Antibody Fv design against a DUF4387 domain-containing protein

The target, a DUF4387 domain-containing protein from Alphaproteobacteria: MGRLGDAVRAVRSKNAGPFMVTVDIFCDTDAAFQWVNAAVSTAAVARLYRVDPERVGRYELPEIRAVKFSFPRPVPQGSRGDRDMHGAQWAVLLAEAEFEEPGQ

The starting Fv, numbered sequentially along each chain: VH: QVQLQQSGAELVKPGASVKISCKASGVTDTNSIINWVKQRPGKGLEWIGQIMPGIGMTNYNGKFKGKATLTADKSSSTAYMQLSSLSSEDSAVYFCARGREDWLVDAFYYWGQGTSVTVSS VL: DIQMTQTTSSLSASLGDRVTISCRASQDIFFDLNWYQQKPDGTVKLLIYYARILNSGVPSRFSGSGSGTDYSLTISNLEQEDIATYFCQQTDDEPLTFGGGTKLEIK

A model of the two together, with the target as the first chain:
Amino acid sequence: MGRLGDAVRAVRSKNAGPFMVTVDIFCDTDAAFQWVNAAVSTAAVARLYRVDPERVGRYELPEIRAVKFSFPRPVPQGSRGDRDMHGAQWAVLLAEAEFEEPGQ
Amino acid sequence: QVQLQQSGAELVKPGASVKISCKASGVTDTNSIINWVKQRPGKGLEWIGQIMPGIGMTNYNGKFKGKATLTADKSSSTAYMQLSSLSSEDSAVYFCARGREDWLVDAFYYWGQGTSVTVSS
Amino acid sequence: DIQMTQTTSSLSASLGDRVTISCRASQDIFFDLNWYQQKPDGTVKLLIYYARILNSGVPSRFSGSGSGTDYSLTISNLEQEDIATYFCQQTDDEPLTFGGGTKLEIK
């Protein structure tokens, strides 16, 4: 098990309109990209963010060595439960999450 | 094939309001985001804001808050933009544009033909 | 706000030429860059999204490149139908912003 953020170039998140979040995993190499595709499942992302897995979108973008996820915000932006999240803090949760490292 | 049909050109006086429509056809999804874009000659393109017609939620460029009001009619698949307190700086071509239903691609995938608004003094 | 700069406002080229249109962002936009074509009649089409991915139905002579703050659109083997104005757009942060456009003419 290893920390995702140590194995990839970057994990970034942003708000997509008022109700959605996107989280991107950027890789430096094709090998890292292939590993992310195998290790970081849609179901794992849904569990991490406590959202319905059927509401999680996934795009694999080999042209830029990235995997993108989208999902509904657990707390609407500007609601009482939103602690002024500007969309960037979602990436920290994914970057700190642990996934099975590739076999060596 | 997705098509966005906008209402016709408007010639209006300063201080008036105008309401532009954008009707979607050929769509297979029910949860689209409609964006609005302003194009003045020599000034390029400016994003005005967006609306999610299924739930009526809006998100504005702060520059256009108080100038533009976005609404939608789900039953007719039509989005609207009202521009208020018109001045000569509001003379432009206004576009509606649609993204994808899954929010994974932020690009403006389909564009209306544009609506020319001319504010004559 | 993220400023998008297309330093070349107008560009002339011959049929069959290869041209490159540049777009610079005021900060890293992490491939959240789109390219649009506006024909002389005013119609607008999406060409490229995520900096490098060709939209369905767009001819393969169009390609996108770049990363970070510097992005480019390349048109190889220019055709008459490529007479248009080309805009880049960032979608990394709101407000969404466009470059000033590059008008392409065939001489």

All structures and binding effects here are computed, not measured.

1. Q: Could you tell me whether VH M52→L with VL Y50→I tends to improve or spoil binding? A: The pair is predicted to improve it, and becomes the incumbent. In CDR-H2, leucine keeps methionine's packing against target F19. In CDR-L2, isoleucine holds target L61 but gives up tyrosine's contact with target K68. A compact aliphatic side chain may suit that leucine neighbour, though neither change is tested alone.

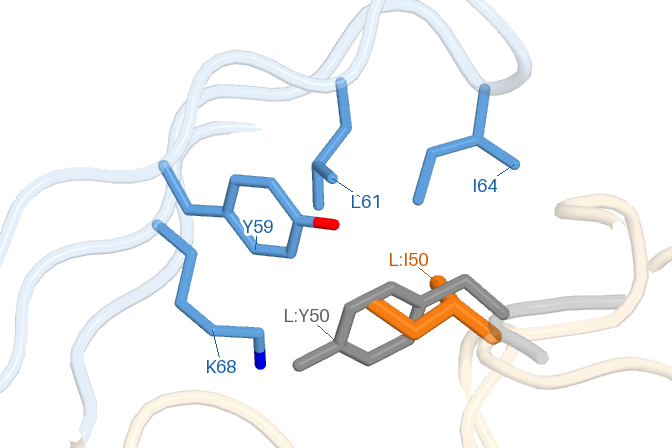
VL Y50→I beside target Y59, L61, I64 and K68, with the old side chain gray, the new one orange and the target blue. In every panel, a dashed line is a polar contact in that particular model; the discussion ignores those that don't recur across predictions.

2. Q: What do VL D32→E and VL I50→Y do to complex formation? A: It is predicted to be disfavoured, so the incumbent stays. The longer CDR-L1 acid keeps its salt bridge to target K14 and adds target K68, while remaining near the like-charged target D24. Tyrosine also reaches that K68. The added contacts do not explain the loss.

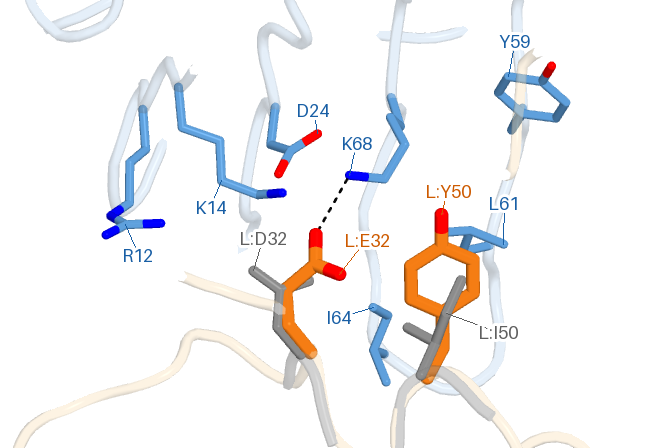
VL D32→E and I50→Y near target K14, D24, L61 and K68.

3. Q: Would VH W103→L, VL F30→Y and VL I50→Y help or hurt the interaction? A: Hurt, by prediction. At CDR-H3 position 103, leucine leaves target M20 for Y59. VL Y30 keeps phenylalanine's contacts with target R12 and F26, while VL Y50 spreads across target Y59, L61 and K68. Losing tryptophan's broad surface may cost something, but so may the returning VL Y50.

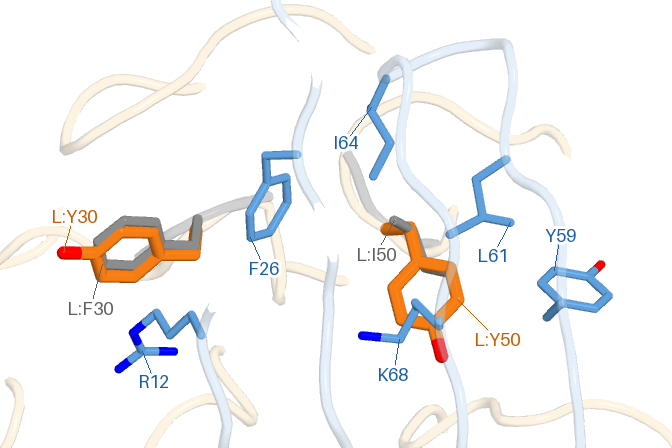
VL I50→Y and F30→Y with target R12, F26, Y59, L61 and K68.

4. Q: Do VH T58→Y, VH D106→L and VL Y49→F tend to improve or spoil binding? A: They are expected to spoil it. Leucine in CDR-H3 trades a salt bridge with target K14 for packing on A16, plausibly a poor exchange beside a positive charge. VH 58 has no lasting target contact either way, and the framework residue VL F49 only grazes target Y59.

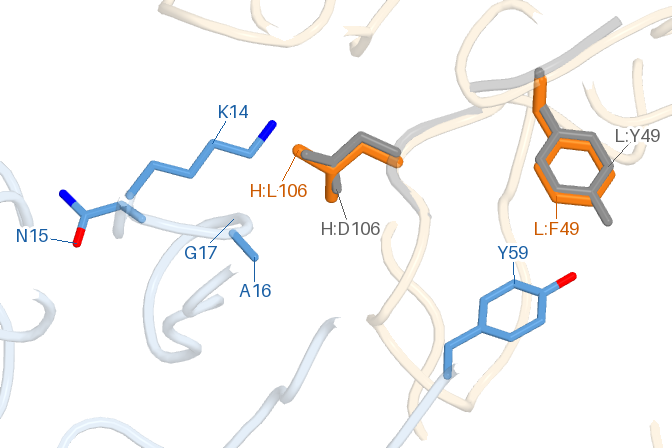
VH D106→L and VL Y49→F near target K14, A16 and Y59.

5. Q: How does complex formation fare with VH L104→T and VL F30→Y? A: It is predicted to be disfavoured. The CDR-H3 leucine lies across target strand residues G57, R58, Y59 and S70. The smaller, polar threonine sits instead by target R55, V56 and G57, with a backbone hydrogen bond to Y59. VL Y30 adds a backbone hydrogen bond to target K68, but the pose shifts and VL F31 leaves target F26. The leucine may help hold the Fv in place.

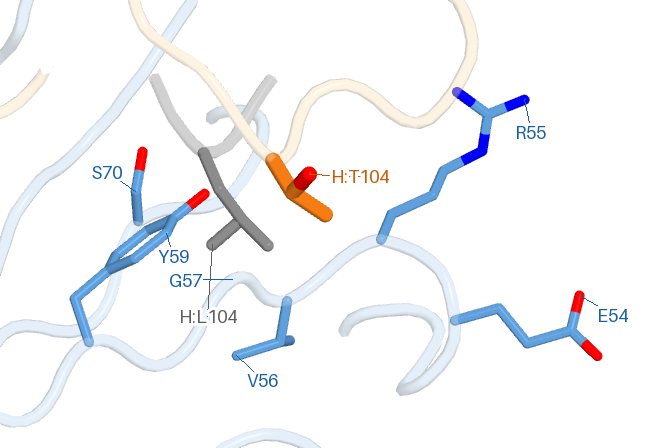
VH L104→T near target R55, V56, G57 and Y59, with the old binder laid onto the new pose.

6. Q: Would VH L104→T, VH D106→E and VL F30→Y help or hurt? A: Hurt badly, in the prediction. Glutamate keeps the salt bridge to target K14 and adds packing on A16. Yet the pose again shifts, with threonine by target R55 and G57, and VL Y30 only keeps the old packing. Only VH E106 separates this from variant 5, so the longer acid seems unhelpful in this setting.

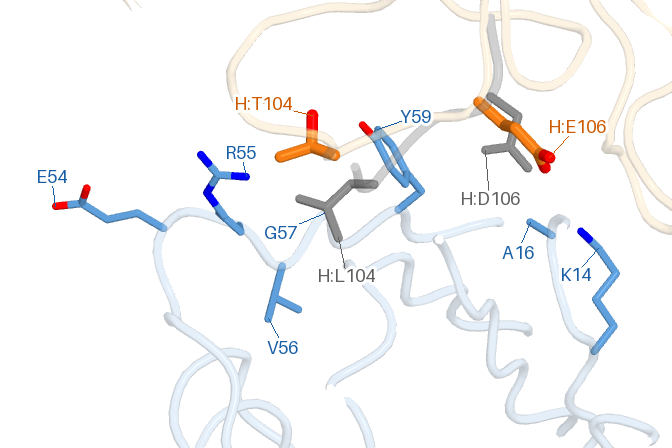
VH L104→T and D106→E near target K14, A16, R55 and G57, with the old binder laid onto the new pose.

7. Q: Is binding likely to be improved or spoiled by VH L104→T with VL D32→E? A: Spoiled, as modelled. Threonine hydrogen-bonds to target S70 and packs on Y59 and K68, but loses leucine's reach to G57 and R58. VL E32 moves its salt bridge from target K14 to K68. The new polar contacts may not repay the lost hydrophobic cover.

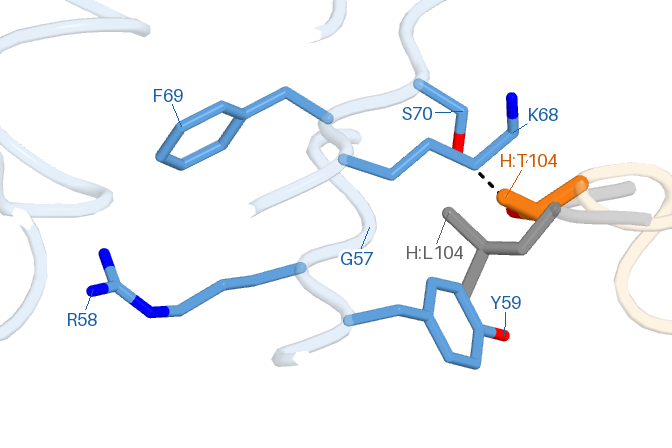
VH L104→T among target G57, R58, Y59, K68 and S70.

8. Q: What is the outcome of VH I33→V, VH D106→E and VL D32→E for complex formation? A: It is predicted to be favoured, and all three changes enter the incumbent. Both aspartates previously paired with target K14. Now VH E106 takes that lysine and packs on target A16, while VL E32 pairs with target K68. VH W103 gains target A16 and G17, and VH D102 gains a backbone hydrogen bond to target S70. Each glutamate has appeared in losing variants, so they may work best together, one per lysine. VH V33, in CDR-H1, makes no stable target contact but cannot be ruled out as a contributor.

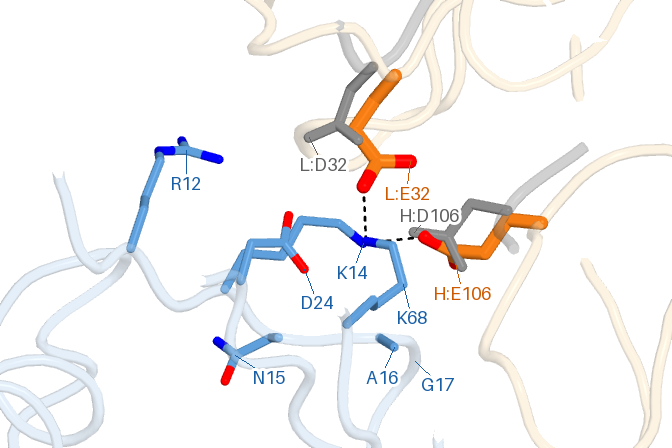
VL D32→E and VH D106→E around target K14, A16, D24 and K68.

9. Q: Would VL Y49→E with VL I50→V help or hurt the interaction? A: Help, by prediction, and both are carried forward. In the incumbent, VL Y49 packs on and hydrogen-bonds to target Y59, and glutamate keeps just the hydrogen bond. Valine gives up isoleucine's packing on target Y59 and L61, only brushing L61 and I64. Meanwhile VL I53 gains target L61 and VH L52 gains target P18. Less bulk may let these neighbours settle closer.

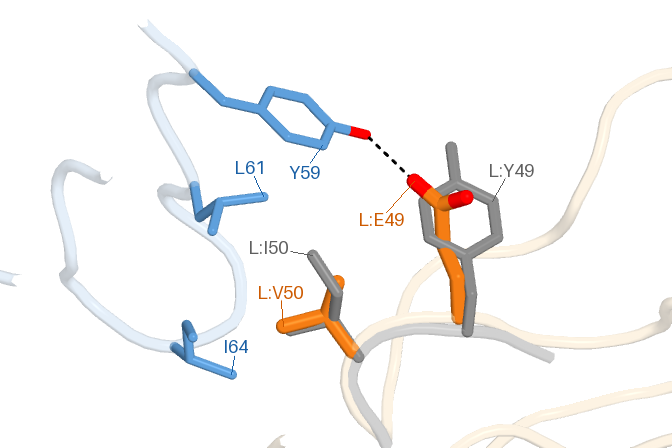
VL I50→V and Y49→E beside target Y59, L61 and I64.

10. Q: Do VL V50→A and VL I53→M tend to improve or spoil binding? A: They are predicted to spoil it severely. Alanine packs on target L61, and methionine adds target P62 to isoleucine's L61 and E63. Further off, VH L52 loses target P18, VH W103 loses target A16, and the backbone hydrogen bond to target S70 passes from VH D102 to W103. The local contacts look no poorer, so the cost may lie in this VH rearrangement.

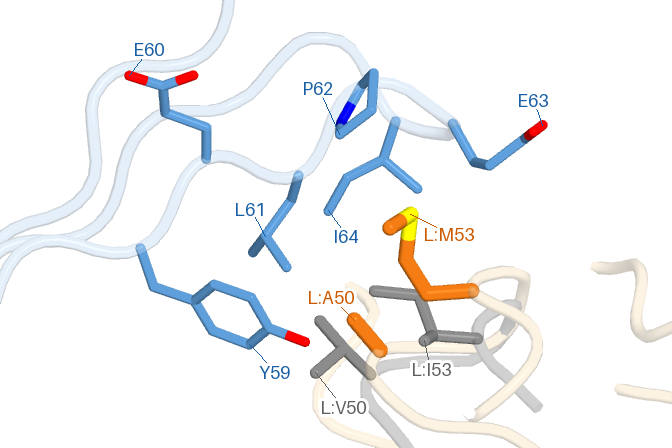
VL I53→M and V50→A along target L61, P62 and E63.

11. Q: How do VH W103→G and VL E49→Y affect complex formation? A: It is predicted to be strongly disfavoured. Glycine has no side chain to replace tryptophan's packing on target A16, G17 and M20. VL Y49 keeps the hydrogen bond to target Y59, though VL I53 loses target L61. The missing ring is the likelier cause, but is not isolated.

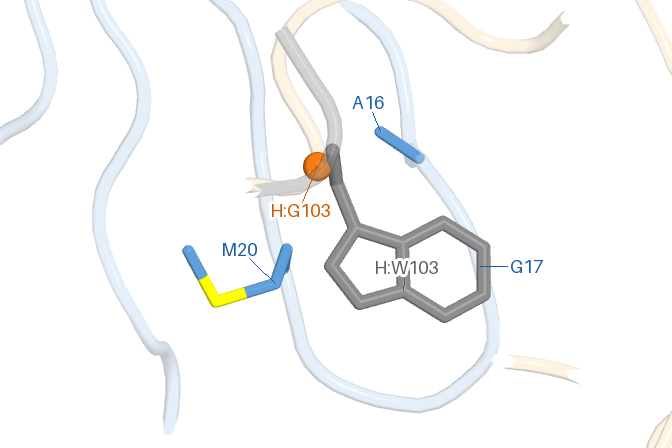
VH W103→G by target A16, G17 and M20.

12. Q: Would VH D102→S and VH W103→P help or hurt? A: Hurt greatly, as computed. Serine loses the backbone hydrogen bond to target S70, and proline abandons target A16, G17 and M20. VH L104 also slips off target G57, R58 and F69. Proline's constrained backbone may reshape CDR-H3, compounding the loss of the ring.

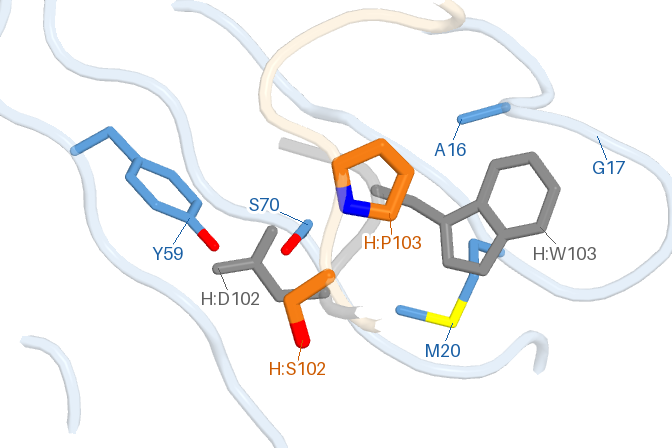
VH W103→P and D102→S near target A16, G17, M20, Y59 and S70.

13. Q: Could you say whether VH D102→W with VL V50→W improves or spoils binding? A: It is expected to spoil it substantially. VH W102 exchanges the backbone hydrogen bond to target S70 for packing on M20, R55 and P72. VL W50 covers target Y59, L61 and K68, where valine made only light contact nearby. The pose shifts, and VH I55 loses target F19, suggesting that the rings fit only by displacing the Fv.

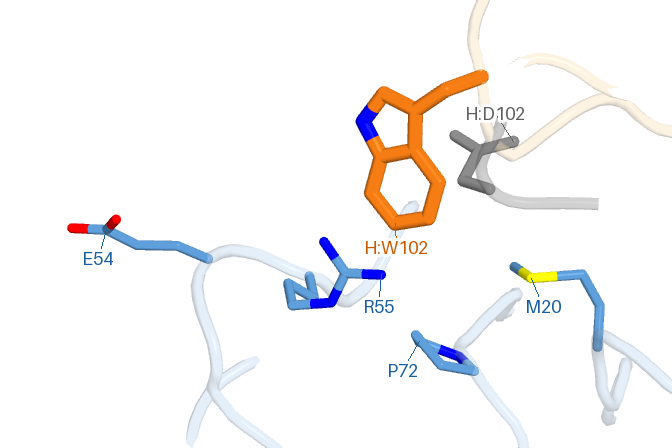
VH D102→W near target M20, R55 and P72, with the old binder laid onto the new pose.

14. Q: What happens to complex formation with VH L52→F, VH L104→G and VL F31→L? A: It is predicted to be heavily disfavoured. VH F52 keeps target P18, while VL L31 keeps target I64 but loses F26. Glycine forfeits all of leucine's packing on target G57 to Y59 and K68 to S70, and the pose moves. Removing that hydrophobic anchor probably matters most.

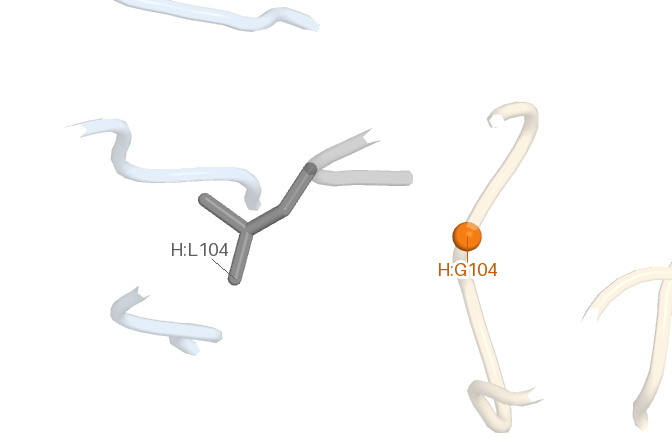
VH L104→G with the old binder laid onto the new pose, where no target residue is close enough to draw.

15. Q: Would VH L104→T with VL F31→Y help or hurt? A: Hurt, by prediction. Threonine makes a backbone hydrogen bond to target K68 but drops leucine's packing on R58, K68 and F69. VL Y31 preserves the contacts with target F26 and I64, while CDR-H2 loses packing on target P18 and F19. Threonine again seems too small or too polar.

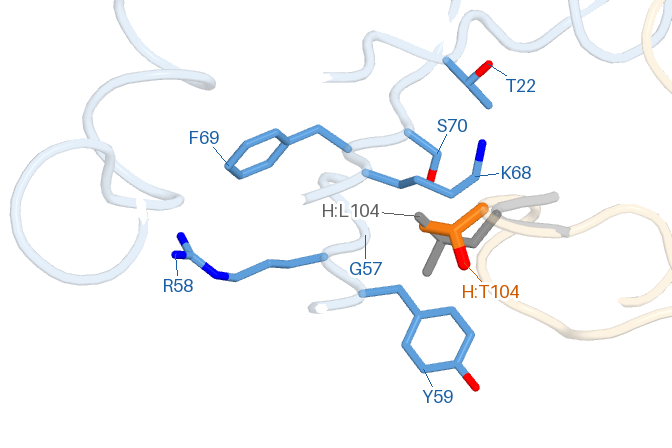
VH L104→T against target G57, R58, Y59, K68, F69 and S70.

16. Q: Do VH L104→G and VL R52→Y tend to improve or spoil binding? A: They are predicted to spoil it markedly. Glycine merely skims the strands that leucine covered, and VH W103 loses target A16 and G17. In CDR-L2, tyrosine keeps arginine's packing on target E63 and I64 but loses its hydrogen bond to the E63 backbone, along with a positive charge beside that acid. Either change could contribute.

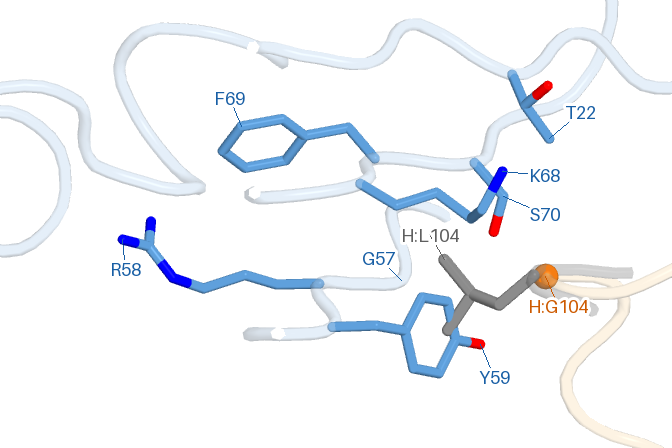
VH L104→G near target T22, Y59 and S70.

The best design is variant 9, predicted to bind far better than the start, with a confidently modelled interface. It carries VH I33→V, M52→L and D106→E, and VL D32→E, Y49→E and Y50→V.

Its sequence: VH: QVQLQQSGAELVKPGASVKISCKASGVTDTNSVINWVKQRPGKGLEWIGQILPGIGMTNYNGKFKGKATLTADKSSSTAYMQLSSLSSEDSAVYFCARGREDWLVEAFYYWGQGTSVTVSS VL: DIQMTQTTSSLSASLGDRVTISCRASQDIFFELNWYQQKPDGTVKLLIEVARILNSGVPSRFSGSGSGTDYSLTISNLEQEDIATYFCQQTDDEPLTFGGGTKLEIK

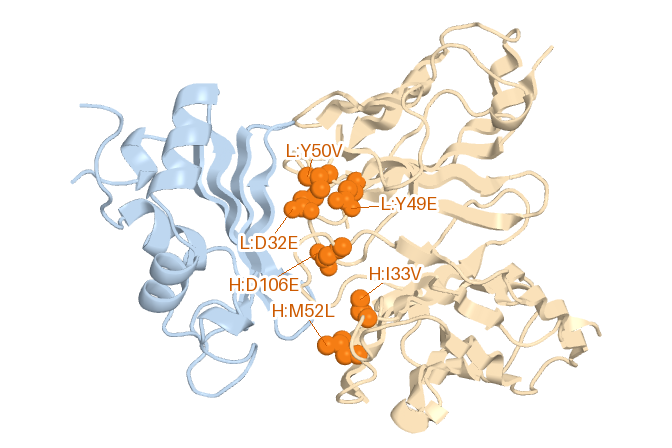
The final complex, with the target pale blue, the binder pale orange and side chains that differ from the start as orange spheres.

The predictions favour a hydrophobic CDR-H3, with VH L104 across the target strands at Y59 and S70, and VH W103 on target A16, G17 and M20. They favour an acid for each target lysine, VH E106 for K14 and VL E32 for K68, introduced together. Beside target Y59 and L61, they prefer a hydrogen-bonding VL E49 with a modest aliphatic residue at VL 50.

Around this core, the best model keeps CDR-H2 hydrophobics on target P18 and F19, VL F30 and F31 on target F26, VL R52 at target E63, and VL D92 paired with target R12. Predicted binding falls in every variant that shrinks VH 103 or 104, removes the acid at VH 102 or 106, or puts an aromatic ring back at VL 50, although each of those changes comes with others.